Side-chain choices in a nanobody designed against PaaI

The target was the bacterial hydroxyphenylacetyl-CoA thioesterase PaaI.

Target sequence: MYADDLASQKAGITVDGVGPGRATARMTVTETMINGHAICHGGYVFLLADSAFAFACNTYGAPTVAQACDIVFVRPARLGERLVATAVERGRHGRSGIYDVTVTCGDDVIAEFRGRSRVLNPRAD

Starting nanobody sequence: QLQLVESGGGLVQAGGSMRLSCAASRNIKYYEAGWHRQAPGKQRELVAKIIIDYTQYADSVKGRFTISRDNTKNTVYLQMNSLKVEDTAVYYCAAFSIRSEHLVWGQGTQVTVSS

Modelled complex:
Amino acid sequence: MYADDLASQKAGITVDGVGPGRATARMTVTETMINGHAICHGGYVFLLADSAFAFACNTYGAPTVAQACDIVFVRPARLGERLVATAVERGRHGRSGIYDVTVTCGDDVIAEFRGRSRVLNPRAD
Amino acid sequence: QLQLVESGGGLVQAGGSMRLSCAASRNIKYYEAGWHRQAPGKQRELVAKIIIDYTQYADSVKGRFTISRDNTKNTVYLQMNSLKVEDTAVYYCAAFSIRSEHLVWGQGTQVTVSS
């Protein structure tokens, strides 16, 4: 079972706008994601950004995975907010790539994320 | 465990058409899915792949082959038109779960294009 796929499905994350080095992911903040102050757990914001990154970095030849990621939370996301993660490639060399993801709600920036990708070793079982 | 089963291969004359199917044992909507092929004595090569609605093709098949999928049937298709003898190969379905870093292969289906 692929636990990351289940987490994205349960969070209601959808992905579109996939093209060379880019992808868009969307999520609405629900009651299962918030604390007692109606603030979305940062882990869900990270998952959304990571989803956009994962699809963007897989728009080239071989399967590609996350090697490292970092995120800066700019403001809390709140119950009912519709979040959009927009991933864009910054550069690729060899088996490595760098992608920036901005998570927004309307005009507000929720988070800035940078993913470092690595082309997967070809072994499969 | 995810399992992939190819079907639709066989013998076809050059210039003909054939559709391959890859039935997945579970929903693979958010997987990278694709078709690879391997001719005798050659390395396995990517033919086509699909991520959501984004598609890529090997140069040798562009304009002739079309990858698609039906998520309600957990099935990925490869429509092959204007077939050439050099398209003869074993065709393999592949699915990659981005988050699990797991690549799954089918067992393959033979496509033979005769002149």
């Amino acid at each position: 079972m692929y636990a990351d796929d289940l987490a994205s499905q349960k969070a209601g994350i959808t992905v579109d706008g996939v093209g060379p080095g880019r992808a868009t992911a969307r999520m609405t903040v629900t009651e299962t994601m918030i604390n007692g102050h109606a603030i979305c757990h940062g882990g869900y914001v990270f998952l959304l950004a990571d989803s956009a990154f994962a699809f963007a970095c897989n728009t080239y030849g071989a399967p590609t995975v996350a090697q490292a990621c970092d995120i800066v939370f700019v403001r809390p996301a709140r119950l009912g907010e519709r979040l959009v993660a927009t991933a864009v490639e910054r550069g690729r060399h060899g088996r490595s790539g760098i992608y920036d993801v901005t998570v927004t709600c309307g005009d507000d920036v929720i988070a800035e994320f940078r993913g470092r990708s690595r082309v997967l070793n070809p072994r499969a079982d | 465990q995810l399992q992939l089963v190819e079907s639709g291969g066989g013998l076809v004359q050059a210039g003909g058409s054939m559709r391959l199917s890859c039935a997945a044992s579970r929903n693979i909507k958010y997987y990278e899915a694709g078709w690879h092929r391997q001719a005798p004595g050659k390395q396995r090569e990517l033919v086509a792949k699909i991520i959501i609605d984004y598609t890529q093709y090997a140069d040798s098949v562009k304009g002739r082959f079309t990858i698609s999928r039906d998520n309600t049937k957990n099935t990925v298709y490869l429509q092959m038109n204007s077939l050439k003898v050099e398209d003869t190969a074993v065709y393999y379905c592949a699915a990659f779960s981005i988050r699990s870093e797991h690549l799954v292969w089918g067992q393959g289906t033979q496509v033979t294009v005769s002149s």

All structures and all shifts in binding came from computation, not from experiment.

The first variant, E32->L/R99->Y (numbered sequentially along the nanobody), came out far ahead of the starting design in the prediction. In CDR3, R99 had formed a salt bridge with target D50 and hydrogen bonds to S8 and S51. Tyrosine kept the bond to S51 and rested against target D5, S8, S51 and F55. In CDR1, position 32 only grazed the target with either side chain. Broader aromatic packing may have helped, as may removing a charge from the edge of the interface. The variant became the incumbent, the design on which further edits were made.

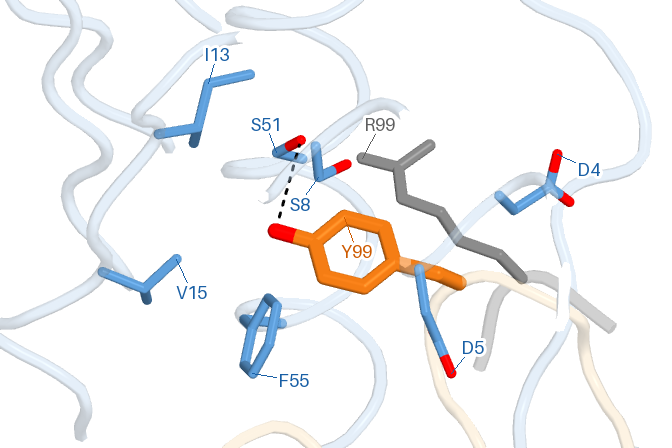
R99->Y, with the old side chain in gray, the new one in orange, and target residues including D5, S8, S51 and F55 in blue. In every panel, a dashed line is a polar contact in that particular model; the discussion ignores those that don't recur across predictions.

I98->A/E101->Y underperformed the incumbent in silico. In CDR3, I98 had covered A54, F55 and N58 on the target helix, whereas alanine reached only A54. Y101 preserved the glutamate's contacts with target V65 and the A66 backbone, so the lost helix packing seemed the likelier cause.

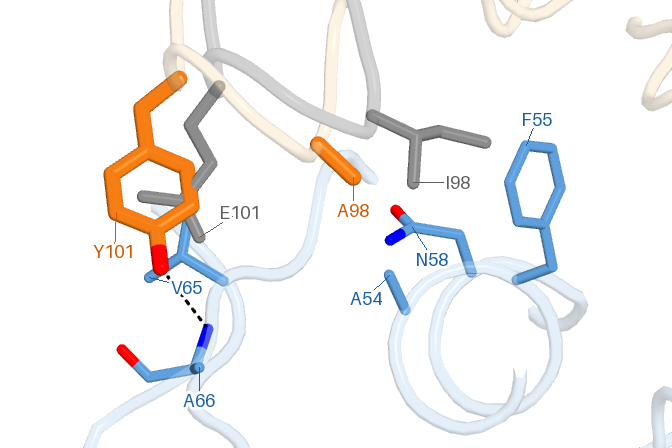
I98->A/E101->Y beside target A54, F55, N58, V65 and A66.

R26->I/I51->S was predicted to bind far more weakly. In the incumbent, R26 of CDR1 had touched target M1, and I51 of CDR2 had lain against target F55 and N58. The variant could not be placed reliably, so its contacts were unknown. A small polar serine was plausibly a poor partner for the phenyl ring of F55.

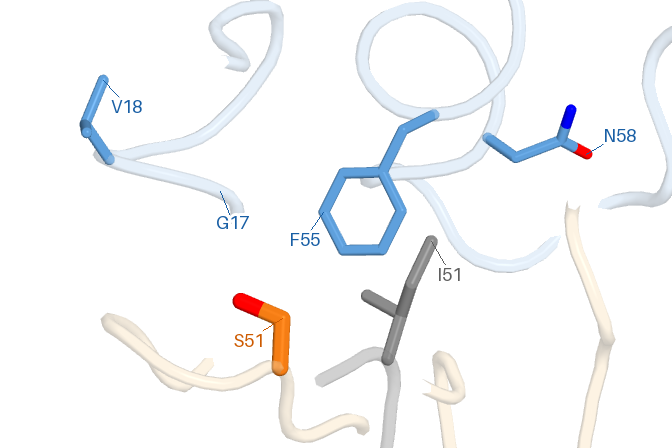
I51->S with target G17, V18, F55 and N58.

With F96->Y/S100->I, the design came out behind in the prediction. In CDR3, Y96 retained packing against target N58 and P63 and added a hydrogen bond to the T64 backbone, but lost L120. I100 settled against target D4, which serine had only brushed. Setting a hydrophobic group beside that carboxylate may have carried a cost, and the added contacts brought no net benefit.

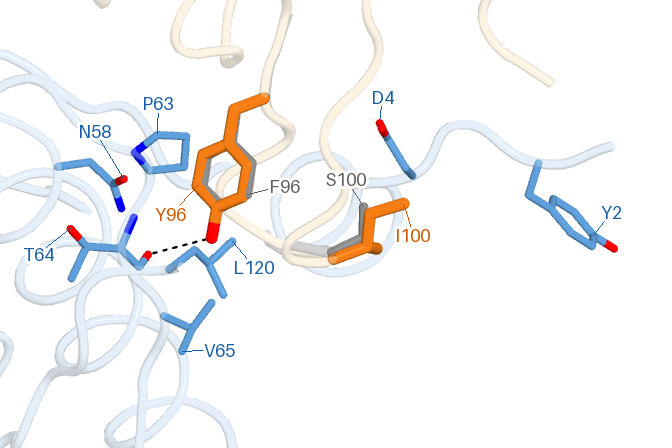
F96->Y/S100->I near target D4, N58, P63, T64 and L120.

F96->L/S100->E underperformed by a wide margin in silico. Leucine made only glancing contacts where the ring had fitted against target N58, P63 and L120, and E100 lay near target D4, where like charges might have repelled. Despite new contacts from binder L32 and K49, CDR3 loosened elsewhere: I98 lost target N58, Y99 lost F55, and E101 lost its bond to the A66 backbone.

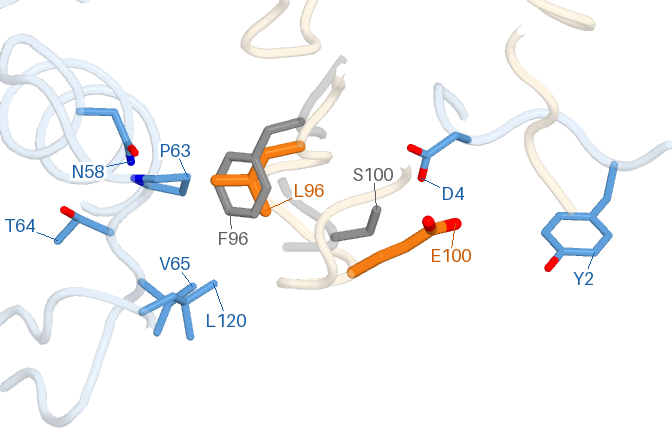
F96->L/S100->E amid target Y2, D4, N58, P63 and L120.

Weaker binding was predicted for Y99->H/E101->I. Histidine touched only target S51, giving up the tyrosine's hydrogen bond and its reach to D5, S8 and F55. I101 met target V65 and L120 but lacked the bond to the A66 backbone. The smaller ring at binder position 99 probably covered this surface less well.

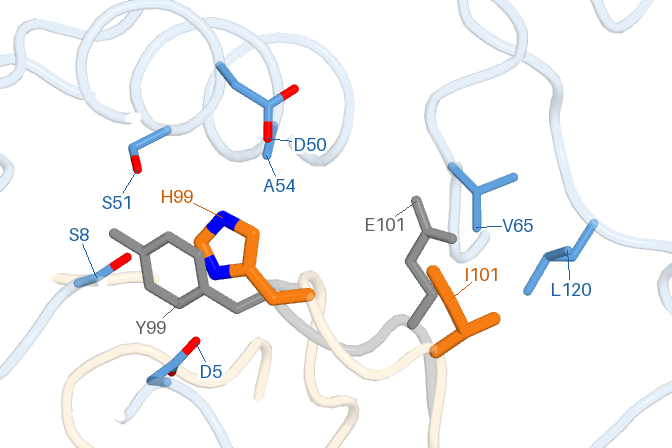
Y99->H/E101->I with target D5, S8, S51, V65 and L120.

The CDR2 pair Y54->M/Q56->S came out behind the incumbent in the prediction. Methionine contacted the same target residues as tyrosine, namely V18, G19, P20 and T59, while serine lost the glutamine's light touch on target T59, Y60 and G61. These small differences did not clearly explain the result, although a flexible chain may have fitted less well than a flat ring.

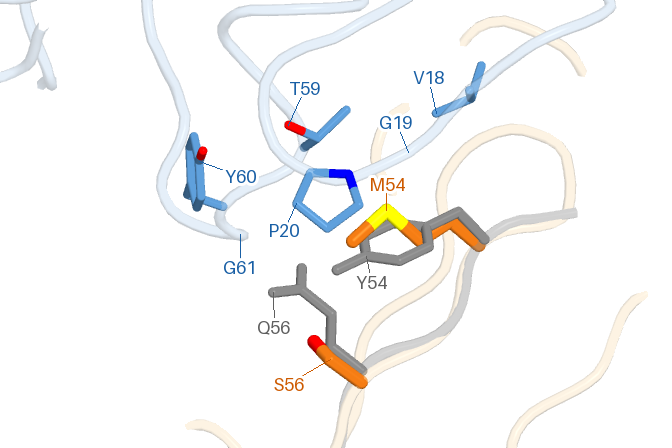
Y54->M/Q56->S alongside target V18, G19, P20, T59, Y60 and G61.

I51->M/Y54->M also underperformed in silico. M51 added target T59 to the isoleucine's contacts with F55 and N58, but M54 now held only target V18 and T59, letting go of G19 and P20. Both variants carrying M54 had thus lost ground, which suggested a preference for tyrosine without isolating it.

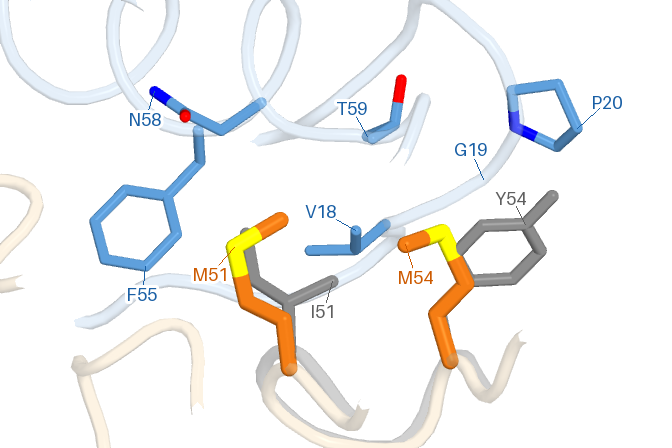
I51->M/Y54->M with target V18, G19, P20, F55, N58 and T59.

For I51->R/F96->W, predicted binding was much weaker. No dependable model of the complex emerged. Binder I51 had sat against target F55 and N58, and binder F96 against N58, P63 and L120. A long charged chain at the first site or a bulky double ring at the second could have been hard to accommodate.

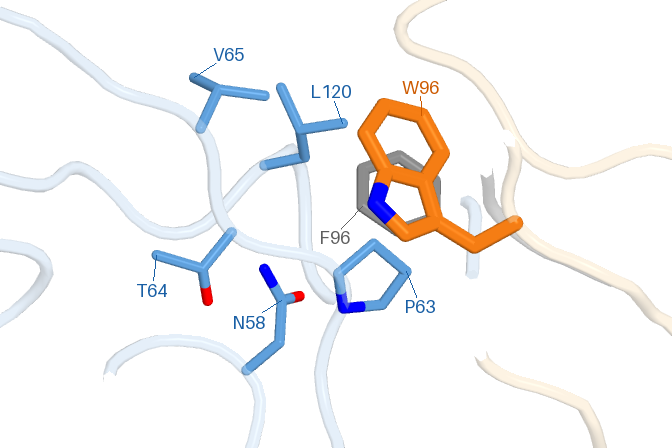
F96->W, overlaid on the incumbent's pose, near target N58, P63, T64, V65 and L120.

Q56->L/F96->Q came out about level in the prediction, and the incumbent stayed. Q96 merely skimmed target P63, surrendering the ring's packing, while L56 made firmer contact with target Y60 than glutamine had. Binder L32, L46 and K49 gained contacts as I98 and Y99 shed some. Either these changes offset one another, or a polar side chain suited position 96 about as well as phenylalanine.

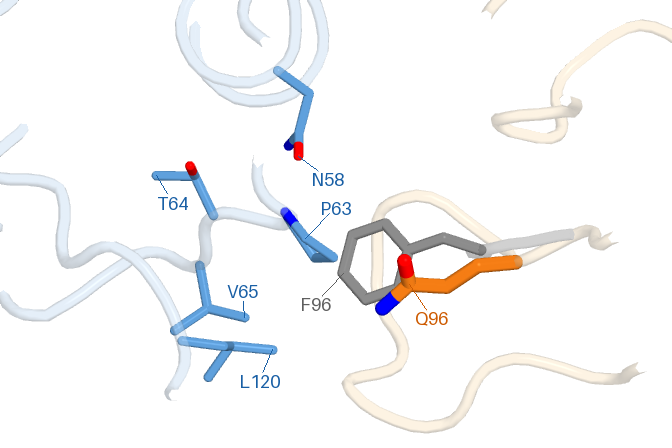
F96->Q beside target N58, P63, T64, V65 and L120.

In CDR1, Y30->F/Y31->R underperformed heavily in silico. Y30 had leaned on target V15 and F55, while Y31 had no consistent partner. The variant's position on the target was too uncertain for contacts to show whether the missing hydroxyl or the new arginine was responsible.

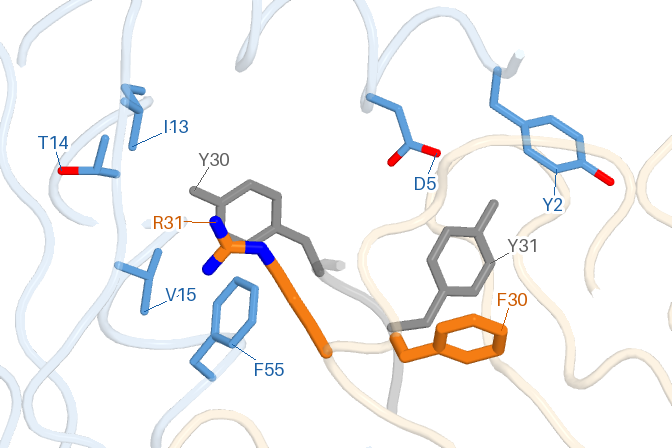
Y30->F/Y31->R, overlaid on the incumbent's pose, with target Y2, D5, V15 and F55.

I52->V/F96->R was predicted to bind more tightly and became the incumbent. In CDR2, valine kept the isoleucine's contacts with target V15, V18 and F55. R96 gave up target N58 and L120, stayed against P63 and formed a hydrogen bond to the G61 backbone. The nanobody shifted, so that its D53 bonded to the backbone of target G17 and V18, while its Y99 lost packing against S8, S51 and F55. Arginine is a long hydrogen-bond donor, well suited to a loop's exposed carbonyls, but the gain could have come from either edit or from the new pose as a whole.

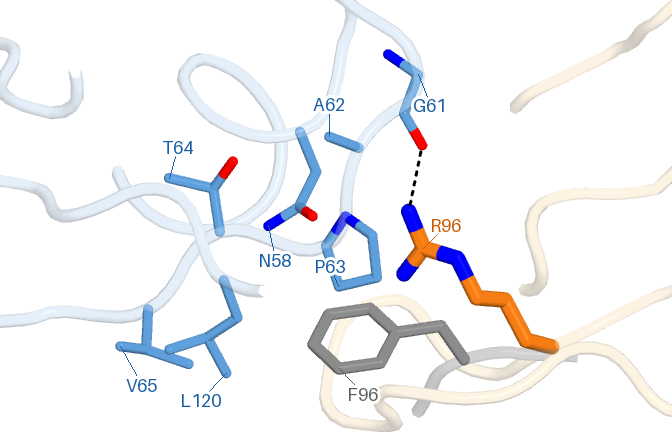
F96->R with target N58, G61, A62, P63 and L120.

Y54->E/S97->N came out behind this new incumbent in the prediction. E54 remained against target V18, G19 and P20 but lost T59, and its neighbor D53 lost packing against target G17. In CDR3, N97 gained a hydrogen bond to target D4 where serine had made no lasting contact. Placing a charge on a largely nonpolar patch may have cost more than that bond returned.

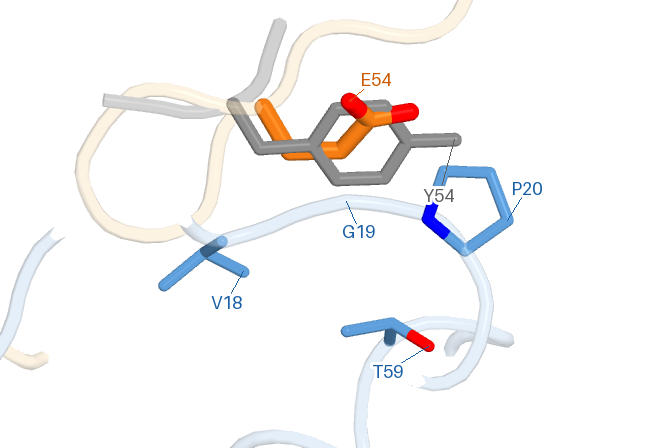
Y54->E against target V18, G19, P20 and T59.

I51->L/E101->L outperformed the incumbent in silico, and both edits were carried forward. Since the shift in pose, I51 had packed only against target F55, whereas leucine reached V18, F55 and T59. Its branch lies farther from the backbone, which may have filled that space better. Binder position 101 touched target L120 before and after, but now offered it a nonpolar partner, another plausible source of the gain.

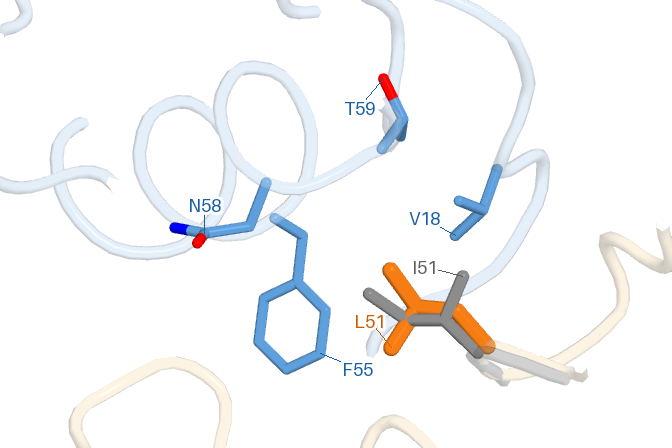
I51->L among target V18, F55, N58 and T59.

R96->F/I98->L came out far behind in the prediction. Phenylalanine recovered target L120 but could not keep the bond to the G61 backbone, while L98 met the same helix residues as isoleucine. The pose moved, and binder D53 lost its bonds to target G17 and V18, as did Y99 its bond to target D5. New contacts from binder K49, L51 and Q56 apparently did not compensate. This suggested that R96 helped hold the incumbent's pose, although the altered shape at position 98 may also have mattered.

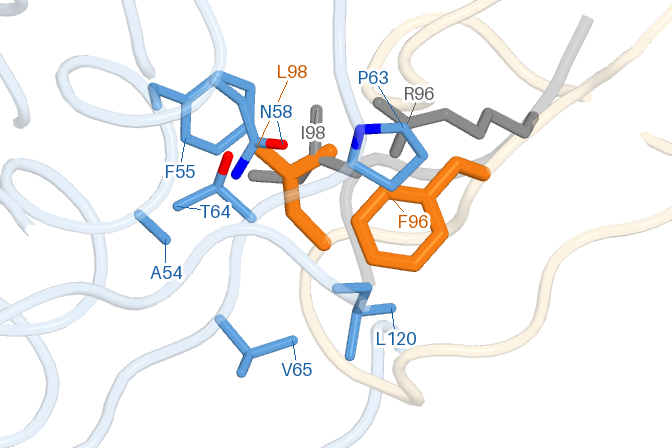
R96->F/I98->L near target A54, F55, N58, P63 and L120.

Much weaker binding was predicted for Q56->N/R96->W. Tryptophan lay against target N58 and P63 without the arginine's bond to G61, and the shorter N56 lost a faint contact with target T59. Binder Y99 traded its bond to target D5 for contacts with S51 and F55. Because Q56 had made so little contact, replacing the arginine was the more probable cause.

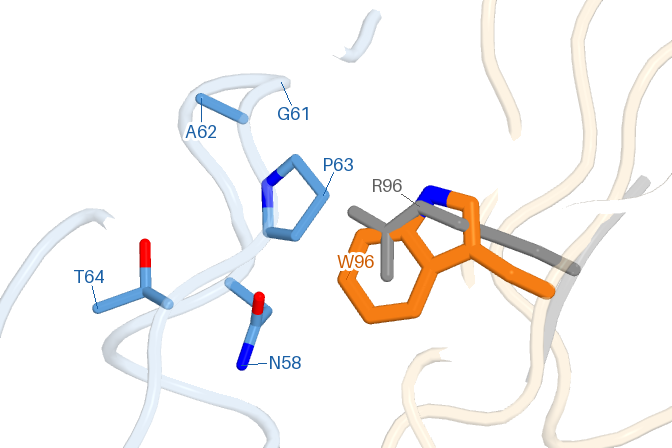
R96->W beside target N58, G61, A62, P63 and T64.

Y30->N/R96->L underperformed sharply in silico. Y30 had both packed against target V15 and bonded to its backbone, but asparagine retained only the contact with F55. L96 kept target P63 without the G61 bond, and binder Y99 lost its bond to target D5 and its packing on A54. Each edit removed a hydrogen bond to the target backbone, so both may have contributed.

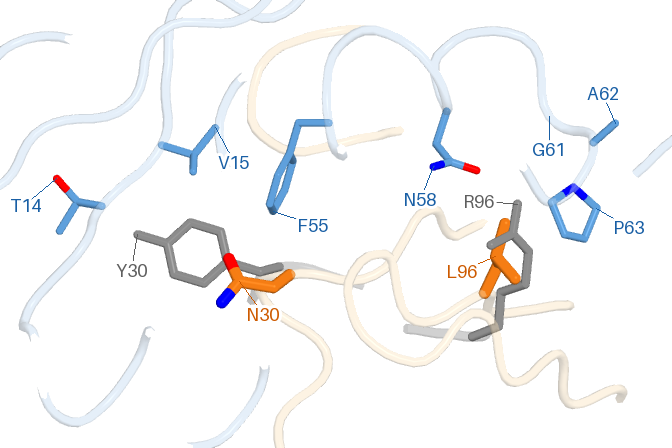
Y30->N/R96->L with target V15, F55, N58, G61 and P63.

The best design overall carried E32->L/I51->L/I52->V/F96->R/R99->Y/E101->L. It was predicted to bind far more tightly than the start, with a confidently modelled interface.

Final nanobody sequence: QLQLVESGGGLVQAGGSMRLSCAASRNIKYYLAGWHRQAPGKQRELVAKILVDYTQYADSVKGRFTISRDNTKNTVYLQMNSLKVEDTAVYYCAARSIYSLHLVWGQGTQVTVSS

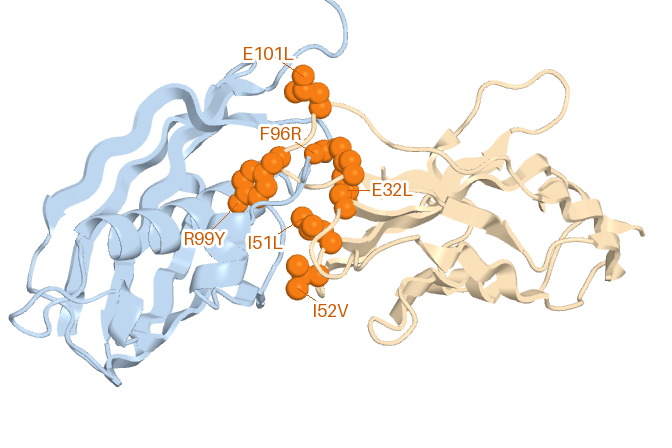
The final complex, with the target in pale blue, the nanobody in pale orange, and side chains that differ from the start as orange spheres.

Taken together, the predictions favored nonpolar cover for target F55 and its neighbors V15, V18 and A54. The nanobody supplied it with tyrosine at 30 and branched aliphatic side chains at 51, 52 and 98, while its Y54 extended the cover over target G19, P20 and T59. In CDR3, the favored design set tyrosine at 99 against target D5 and A54, and leucine at 101 against target L120.

Around that core, the predictions favored hydrogen bonds to the target backbone: binder Y30 to V15, D53 to G17 and V18, R96 to G61, and S97 to A3. Binder R26 and Y31 also engaged the acidic target D4. Variants fared worse with serine or arginine at 51, methionine or glutamate at 54, alanine or leucine at 98, histidine at 99, isoleucine or glutamate at 100, a replacement for Y30, or a hydrophobic residue in place of R96. Since every variant carried two edits, these preferences remained inferences about pairs, with the most repeated support for keeping tyrosine at 54 and arginine at 96.